Student: Which surface of the target does this binder cover? The target is an excisionase-family DNA-binding domain from Mycobacteroides abscessus, possibly just one domain of its protein.
Target sequence: MTTASDIRHAHHEAGHAVAAVHRGGFVQEVQLAGDDPDDIGYVKHWSSPANAPFVTFAGPWAEAKWDTMTEPDTTMDEALDLAWAENCDGDTDKYNALVDQLQAAADELGLGPIGAAWETDWQDELDELWPWIRCVAAELLDGVVVDHERIVAAKERAERAQRVPHARPAPVAREPELLTRAAAARRLGVAPRTVTRLIAEGRLRTETVDGKVFTRPEWIAEAKAAGLGGRGDWRVPAGMLTVSQAAARAGVSQDRVRAAIETGVLVAHRGGTEKRTVWGIRVEDLDGWVTERAA
Starting minibinder, 74 residues: MSADIIFDLDDFVQKHLSPEEFKGKSIDDPEDKEEFRKALRKVFKKFSEKNGDVSEVFDVMFDLHAKAYLGAFN

Tutor: Mostly a greasy one. On the target, helix residues Ala105, Ala106, Leu109 and Trp118 sit near a loop running from Leu111 to Ile114. Beside them lies a second loop, Ser47 to Ala50, and then Phe26 and Trp46 on strands. The binder lays its helices 1 and 3 across this surface. Polar anchors are few: the target's Ser48 and some exposed backbone. Bear in mind that every structure and outcome we discuss is computed; a change in binding here is a forecast, not a measurement.

Student: Start with a double mutant, Met61Glu with Tyr69Leu. Both residues are on the binder's helix 3; Met61 packs against the target's Ala105 and Tyr69 against its Trp46. Does this variant hold on to the target more tightly?

Tutor: Seemingly not; its predicted grip loosens, and by a lot. The model no longer places either new side chain with confidence. Glu61 would bring a charge to an apolar patch, and Leu69 gives up an aromatic ring beside Trp46. Either could be the likely cause, since the two were changed together. The parent stays the starting design.

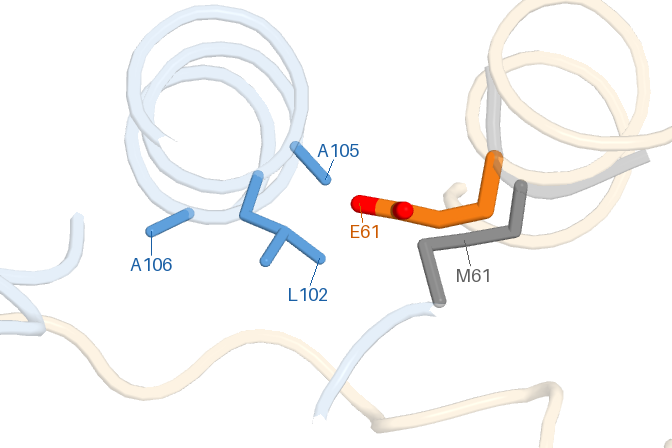
Met61Glu laid onto the parent's pose, with the old side chain in gray, the new one in orange and the target's Leu102, Ala105 and Ala106 in blue. Throughout, dashed lines are the polar contacts of just the one model drawn; only those that persist from model to model count as bonds in the text.

Student: Next, Ile6Val with Tyr69Leu. Ile6, on helix 1, rests on the target's Ala105 and Ala106, and Tyr69 is again the residue against Trp46. Is it true that this would leave binding unaffected?

Tutor: No, binding would drop sharply, according to the prediction. Again there is no trustworthy placement for the new side chains. Valine is still apolar, only smaller, so the lost ring at 69 is a reasonable suspect. It is only a suspect, because Tyr69Leu has not been tried alone. The parent is unchanged.

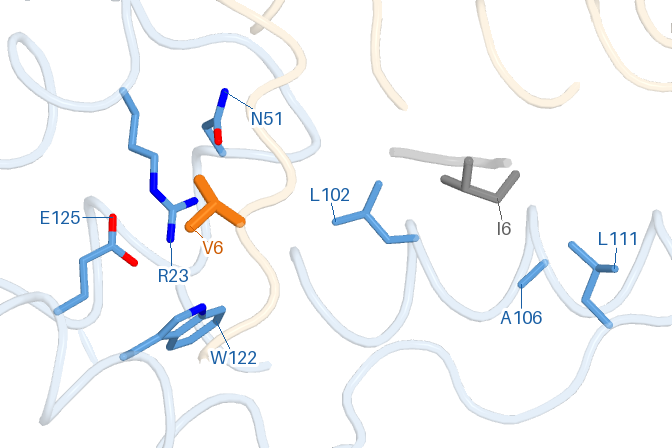
Ile6Val laid onto the parent's pose, near the target's Leu102, Ala106 and Leu111.

Student: Then a single substitution at that helix 1 position: Ile6Glu, replacing the side chain on Ala105 and Ala106. Might this mutant be expected to bind more poorly?

Tutor: Yes, much poorer binding is expected, and the model can't settle on a pose for Glu6. With nothing else changed, this loss belongs to the substitution itself. The likely reason is a charged side chain facing an apolar surface. We keep the starting design as parent.

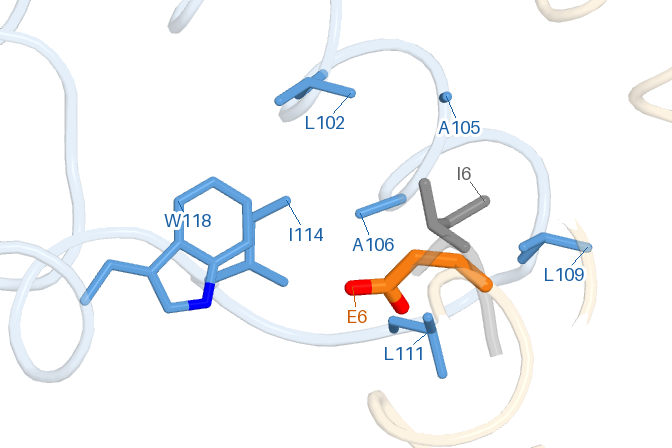
Ile6Glu beside the target's Ala105, Ala106, Leu109 and Leu111.

Student: Asp10 looks different. Also on helix 1, its side chain hydrogen-bonds to the target's Ser48 and to the backbone of Ala50, and it packs on both residues. Could I order Asp10Gln without worrying about losing binding?

Tutor: No, binding likely drops, though the predicted loss is not among the largest. Gln10 still packs on Ala50, but both hydrogen bonds are gone. Nearby, the binder's Gln14 gives up Trp46 and the backbone of Gly24 for Ser48 and Asn51. Glutamine is longer and uncharged, which probably suits this spot less well. The parent stands.

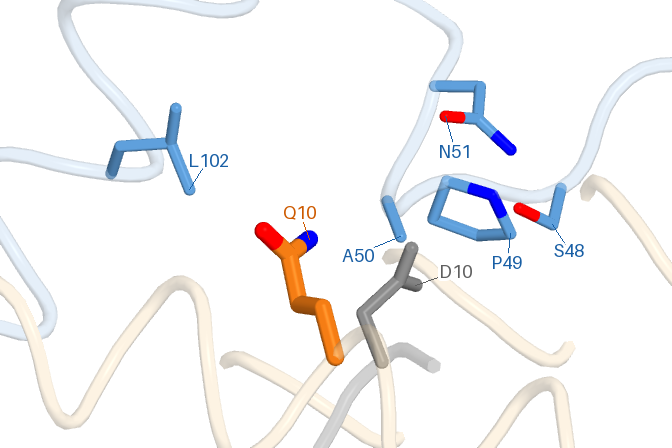
Asp10Gln facing the target's Ser48, Pro49, Ala50 and Asn51.

Student: What about Asp10Phe together with Ser2Tyr? Ser2, in the loop before helix 1, only grazes the target's Leu111, while Asp10 makes the bonds you just described. Is this double mutant predicted to strengthen or weaken binding?

Tutor: Predicted to weaken it, plainly. Tyr2 does no more than graze Leu111, and Phe10 keeps only the packing on Ala50. The binder's Ile6 also comes away from Ala105 and Ala106. Phenylalanine can't replace aspartate's hydrogen bonds, which may be the main cost, although the pair was tested as one. The parent is still the starting design.

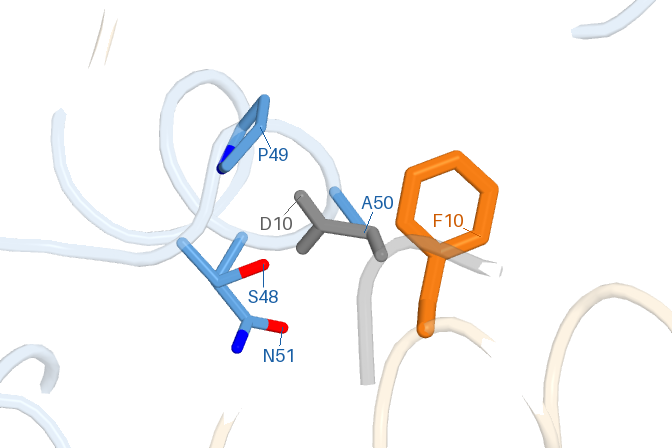
Asp10Phe facing the target's Ser48, Pro49, Ala50 and Asn51.

Student: Now Asp10Met by itself, again removing the side chain that bonds to Ser48 and the Ala50 backbone. Would you expect it to help this binder engage the target?

Tutor: Yes, it should help, and the predicted gain is large. Met10 packs on Ala50 without either hydrogen bond, and the whole pose shifts. Ile6 trades Ala105 and Ala106 for Leu109, while Gln14 hydrogen-bonds to the backbone of Arg23. Those contacts don't really explain the size of the gain. Being apolar can't be the whole story, since the mutant with Phe10 was predicted to be worse. Asp10Met is carried forward, so the parent now has Met10.

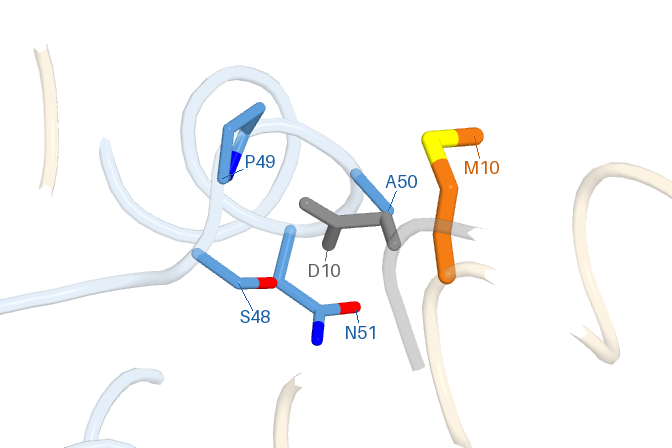
Asp10Met facing the target's Ser48, Pro49, Ala50 and Asn51.

Student: From that parent, take Ala3Leu with Met10Asp. Ala3, at the start of helix 1, now only brushes the target's Leu111, and Met10 packs on Ala50. Does this variant hold on more tightly?

Tutor: Seemingly yes, by a clear margin in the prediction. Leu3 packs on Leu111 and Ile114, and Asp10 recovers its hydrogen bonds to Ser48 and the Ala50 backbone. Gln14 pays for it, losing several of its own hydrogen bonds. A larger apolar side chain at position 3 plausibly suits that greasy loop, but this mutant alone can't divide the credit. Both substitutions are kept: the new parent has Leu3 and Asp10.

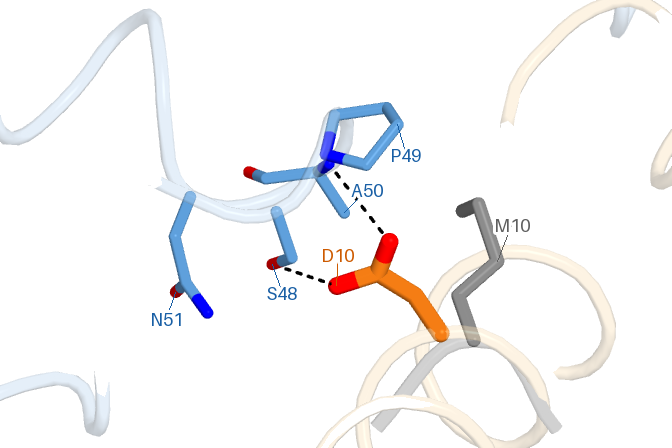
Met10Asp facing the target's Ser48, Pro49, Ala50 and Asn51.

Student: Next, Met1Leu with Asp10Asn. Met1 just brushes Leu111, and Asp10 holds Ser48 and Ala50 as before. Is it true that binding would be unaffected?

Tutor: No, binding would drop, the prediction says. Yet Leu1 now packs on Leu111, and Asn10 keeps the same listed contacts as Asp10. Ile6 does lose Ala106. The contacts don't account for the result; aspartate's missing charge may matter, but that is a guess. The parent remains.

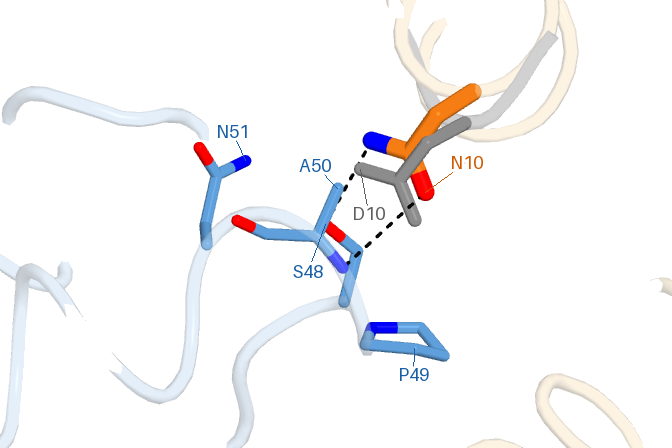
Asp10Asn facing the target's Ser48, Pro49, Ala50 and Asn51.

Student: And His65Phe with Phe73Trp? His65, on helix 3, packs on the target's Pro49; Phe73, in the loop at the binder's end, packs on Phe26 and Trp46. Might this mutant bind more poorly?

Tutor: Yes, far poorer binding is expected. Oddly, Phe65 still packs on Pro49, and Trp73 keeps both partners and adds Gln28. The losses are at Gln14, which lets go of the Arg23 backbone, Gly24 and Ser48. Bulkier rings may disturb the fit, but the contacts don't prove it or say which one is to blame. The parent stays put.

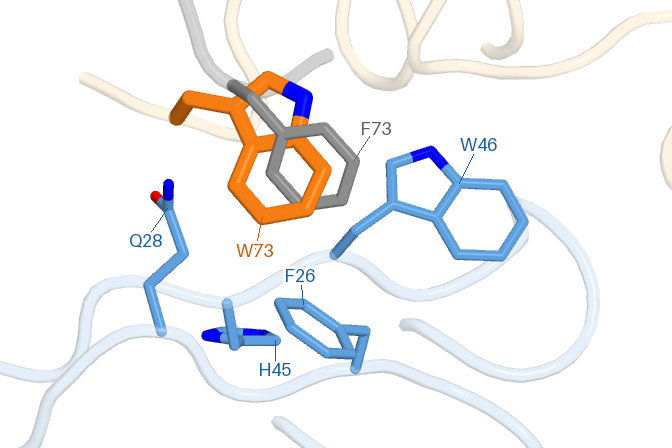
Phe73Trp beside the target's Phe26, Gln28 and Trp46.

Student: Suppose I reverse position 3, Leu3Ala, and add His65Tyr. Leu3 packs on Leu111 and Ile114, and His65 on Pro49. Could I order that without fearing a loss?

Tutor: No, binding likely drops, and heavily. Ala3 hardly reaches Leu111 and Ile114, while Tyr65 still packs on Pro49. Alanine offers much less apolar surface, a likely contributor, though His65Tyr may share the blame. Leu3 and His65 stay in the parent.

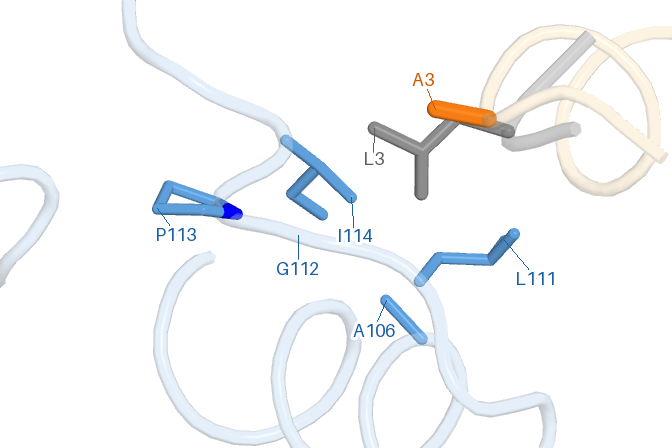
Leu3Ala beside the target's Leu111, Pro113 and Ile114.

Student: Back to position 10: Asp10Ser, along with Pro19Ala. Asp10 bonds to Ser48 and the Ala50 backbone, and Pro19, in a loop, packs on Trp46. Is binding predicted to strengthen or weaken?

Tutor: Predicted to weaken. Ala19 still packs on Trp46, but Ser10 is left with only slight contact with Ser48, Pro49 and Ala50, and no hydrogen bond. Serine is probably too short here, though the two substitutions weren't separated. There is no change of parent.

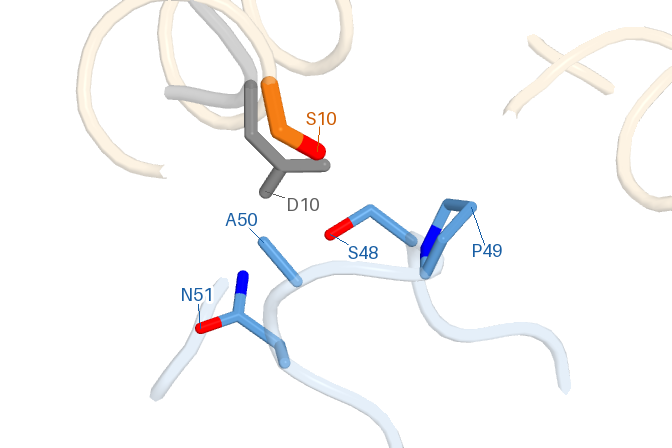
Asp10Ser facing the target's Ser48, Pro49, Ala50 and Asn51.

Student: Then Ile6Thr with Phe7Lys, neighbours on helix 1. Ile6 packs on Ala106, Leu109 and Leu111, and Phe7 on Ala50 and Trp118. Would you expect this to help the binder engage?

Tutor: No, it should hinder engagement severely. Neither Thr6 nor Lys7 gets a reliable position in the model. Two apolar side chains have become polar or charged against an apolar surface, which probably explains the loss jointly. The parent is as before.

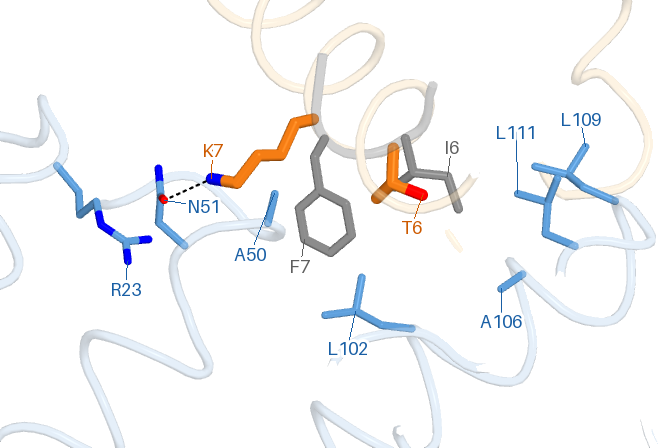
Ile6Thr and Phe7Lys near the target's Ala50, Leu102, Ala106, Leu109 and Leu111.

Student: What if position 10 keeps its charge, as Asp10Glu, with Glu20Met added? Asp10 has its usual bonds to Ser48 and Ala50; Glu20, in a loop, only skims Phe26. Does that grip more tightly?

Tutor: Seemingly not; the predicted grip loosens. Glu10 packs on Ala50 but makes neither hydrogen bond, and Met20 has no lasting contact. Ile6 and Phe7 lose partners too. The extra length of glutamate may be what fails, so charge alone seems insufficient, with the caveat that Glu20Met came along. The parent holds.

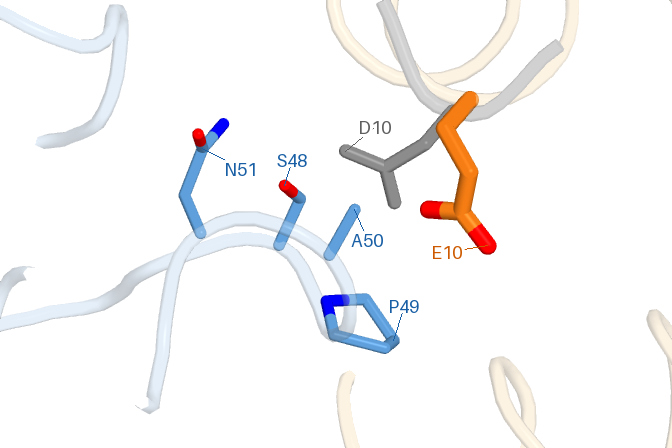
Asp10Glu facing the target's Ser48, Pro49, Ala50 and Asn51.

Student: Finally, Asp59Glu on helix 3, where Asp59 has no steady contact with the target. Is it true that binding would be unaffected?

Tutor: Yes, essentially unaffected, by the prediction. Glu59 touches nothing on the target either, and the charge is the same, so little should change. It isn't carried forward.

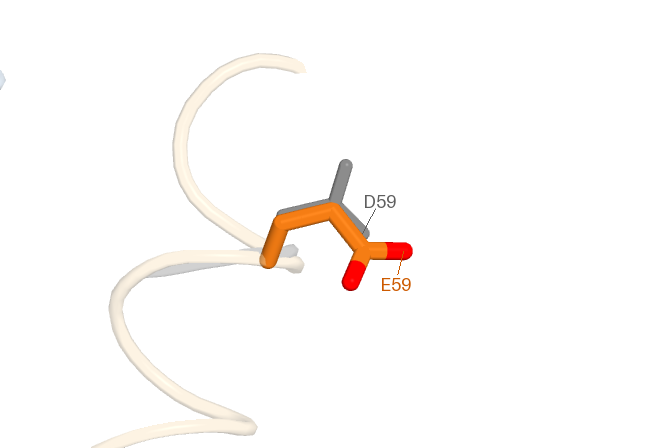
Asp59Glu on the binder, with no target residue close enough to be drawn.

Student: So which design comes out on top?

Tutor: The parent with Leu3 and Asp10, predicted to bind far better than the starting design.
Final sequence: MSLDIIFDLDDFVQKHLSPEEFKGKSIDDPEDKEEFRKALRKVFKKFSEKNGDVSEVFDVMFDLHAKAYLGAFN

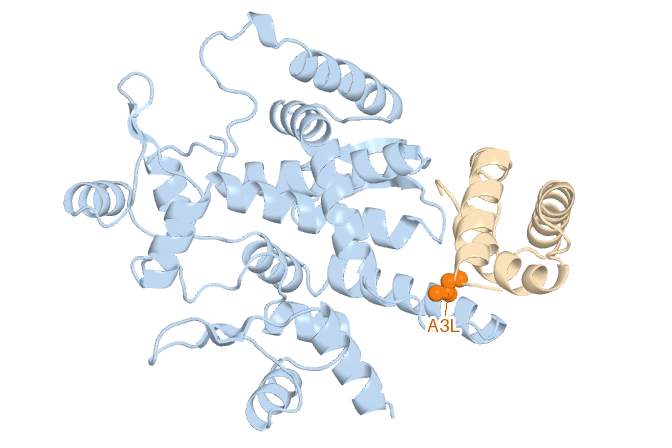
The whole final complex, with the target in pale blue, the binder in pale orange and the side chain that differs from the start as orange spheres.

Student: What does this target want from a binder, then?

Tutor: The predictions favor apolar side chains over its greasy patch. Position 3 gives the clearest lesson: the final design differs from the start only by Ala3Leu, so the large predicted gain over the start rests on that leucine, packed on Leu111 and Ile114. Keep position 6 apolar as well; glutamate alone was costly there. Phe7 on Ala50 and Trp118 looks worth keeping, though its one replacement came with another.

At position 10, favor aspartate, which reaches Ser48 and the Ala50 backbone. Gln, Phe, Asn, Ser and Glu were all predicted to be worse, some of them alongside other changes. Methionine is the exception: it beat aspartate when position 3 was alanine, and it wasn't tried with Leu3.

Near Trp46, keep Tyr69 and Phe73, and keep His65 on Pro49, but hold those more loosely, because their replacements were always paired. Avoid putting charge on the apolar patch, and don't assume a bigger ring or an extra contact will help. Away from the interface, as at position 59, a like-for-like swap seems to matter little.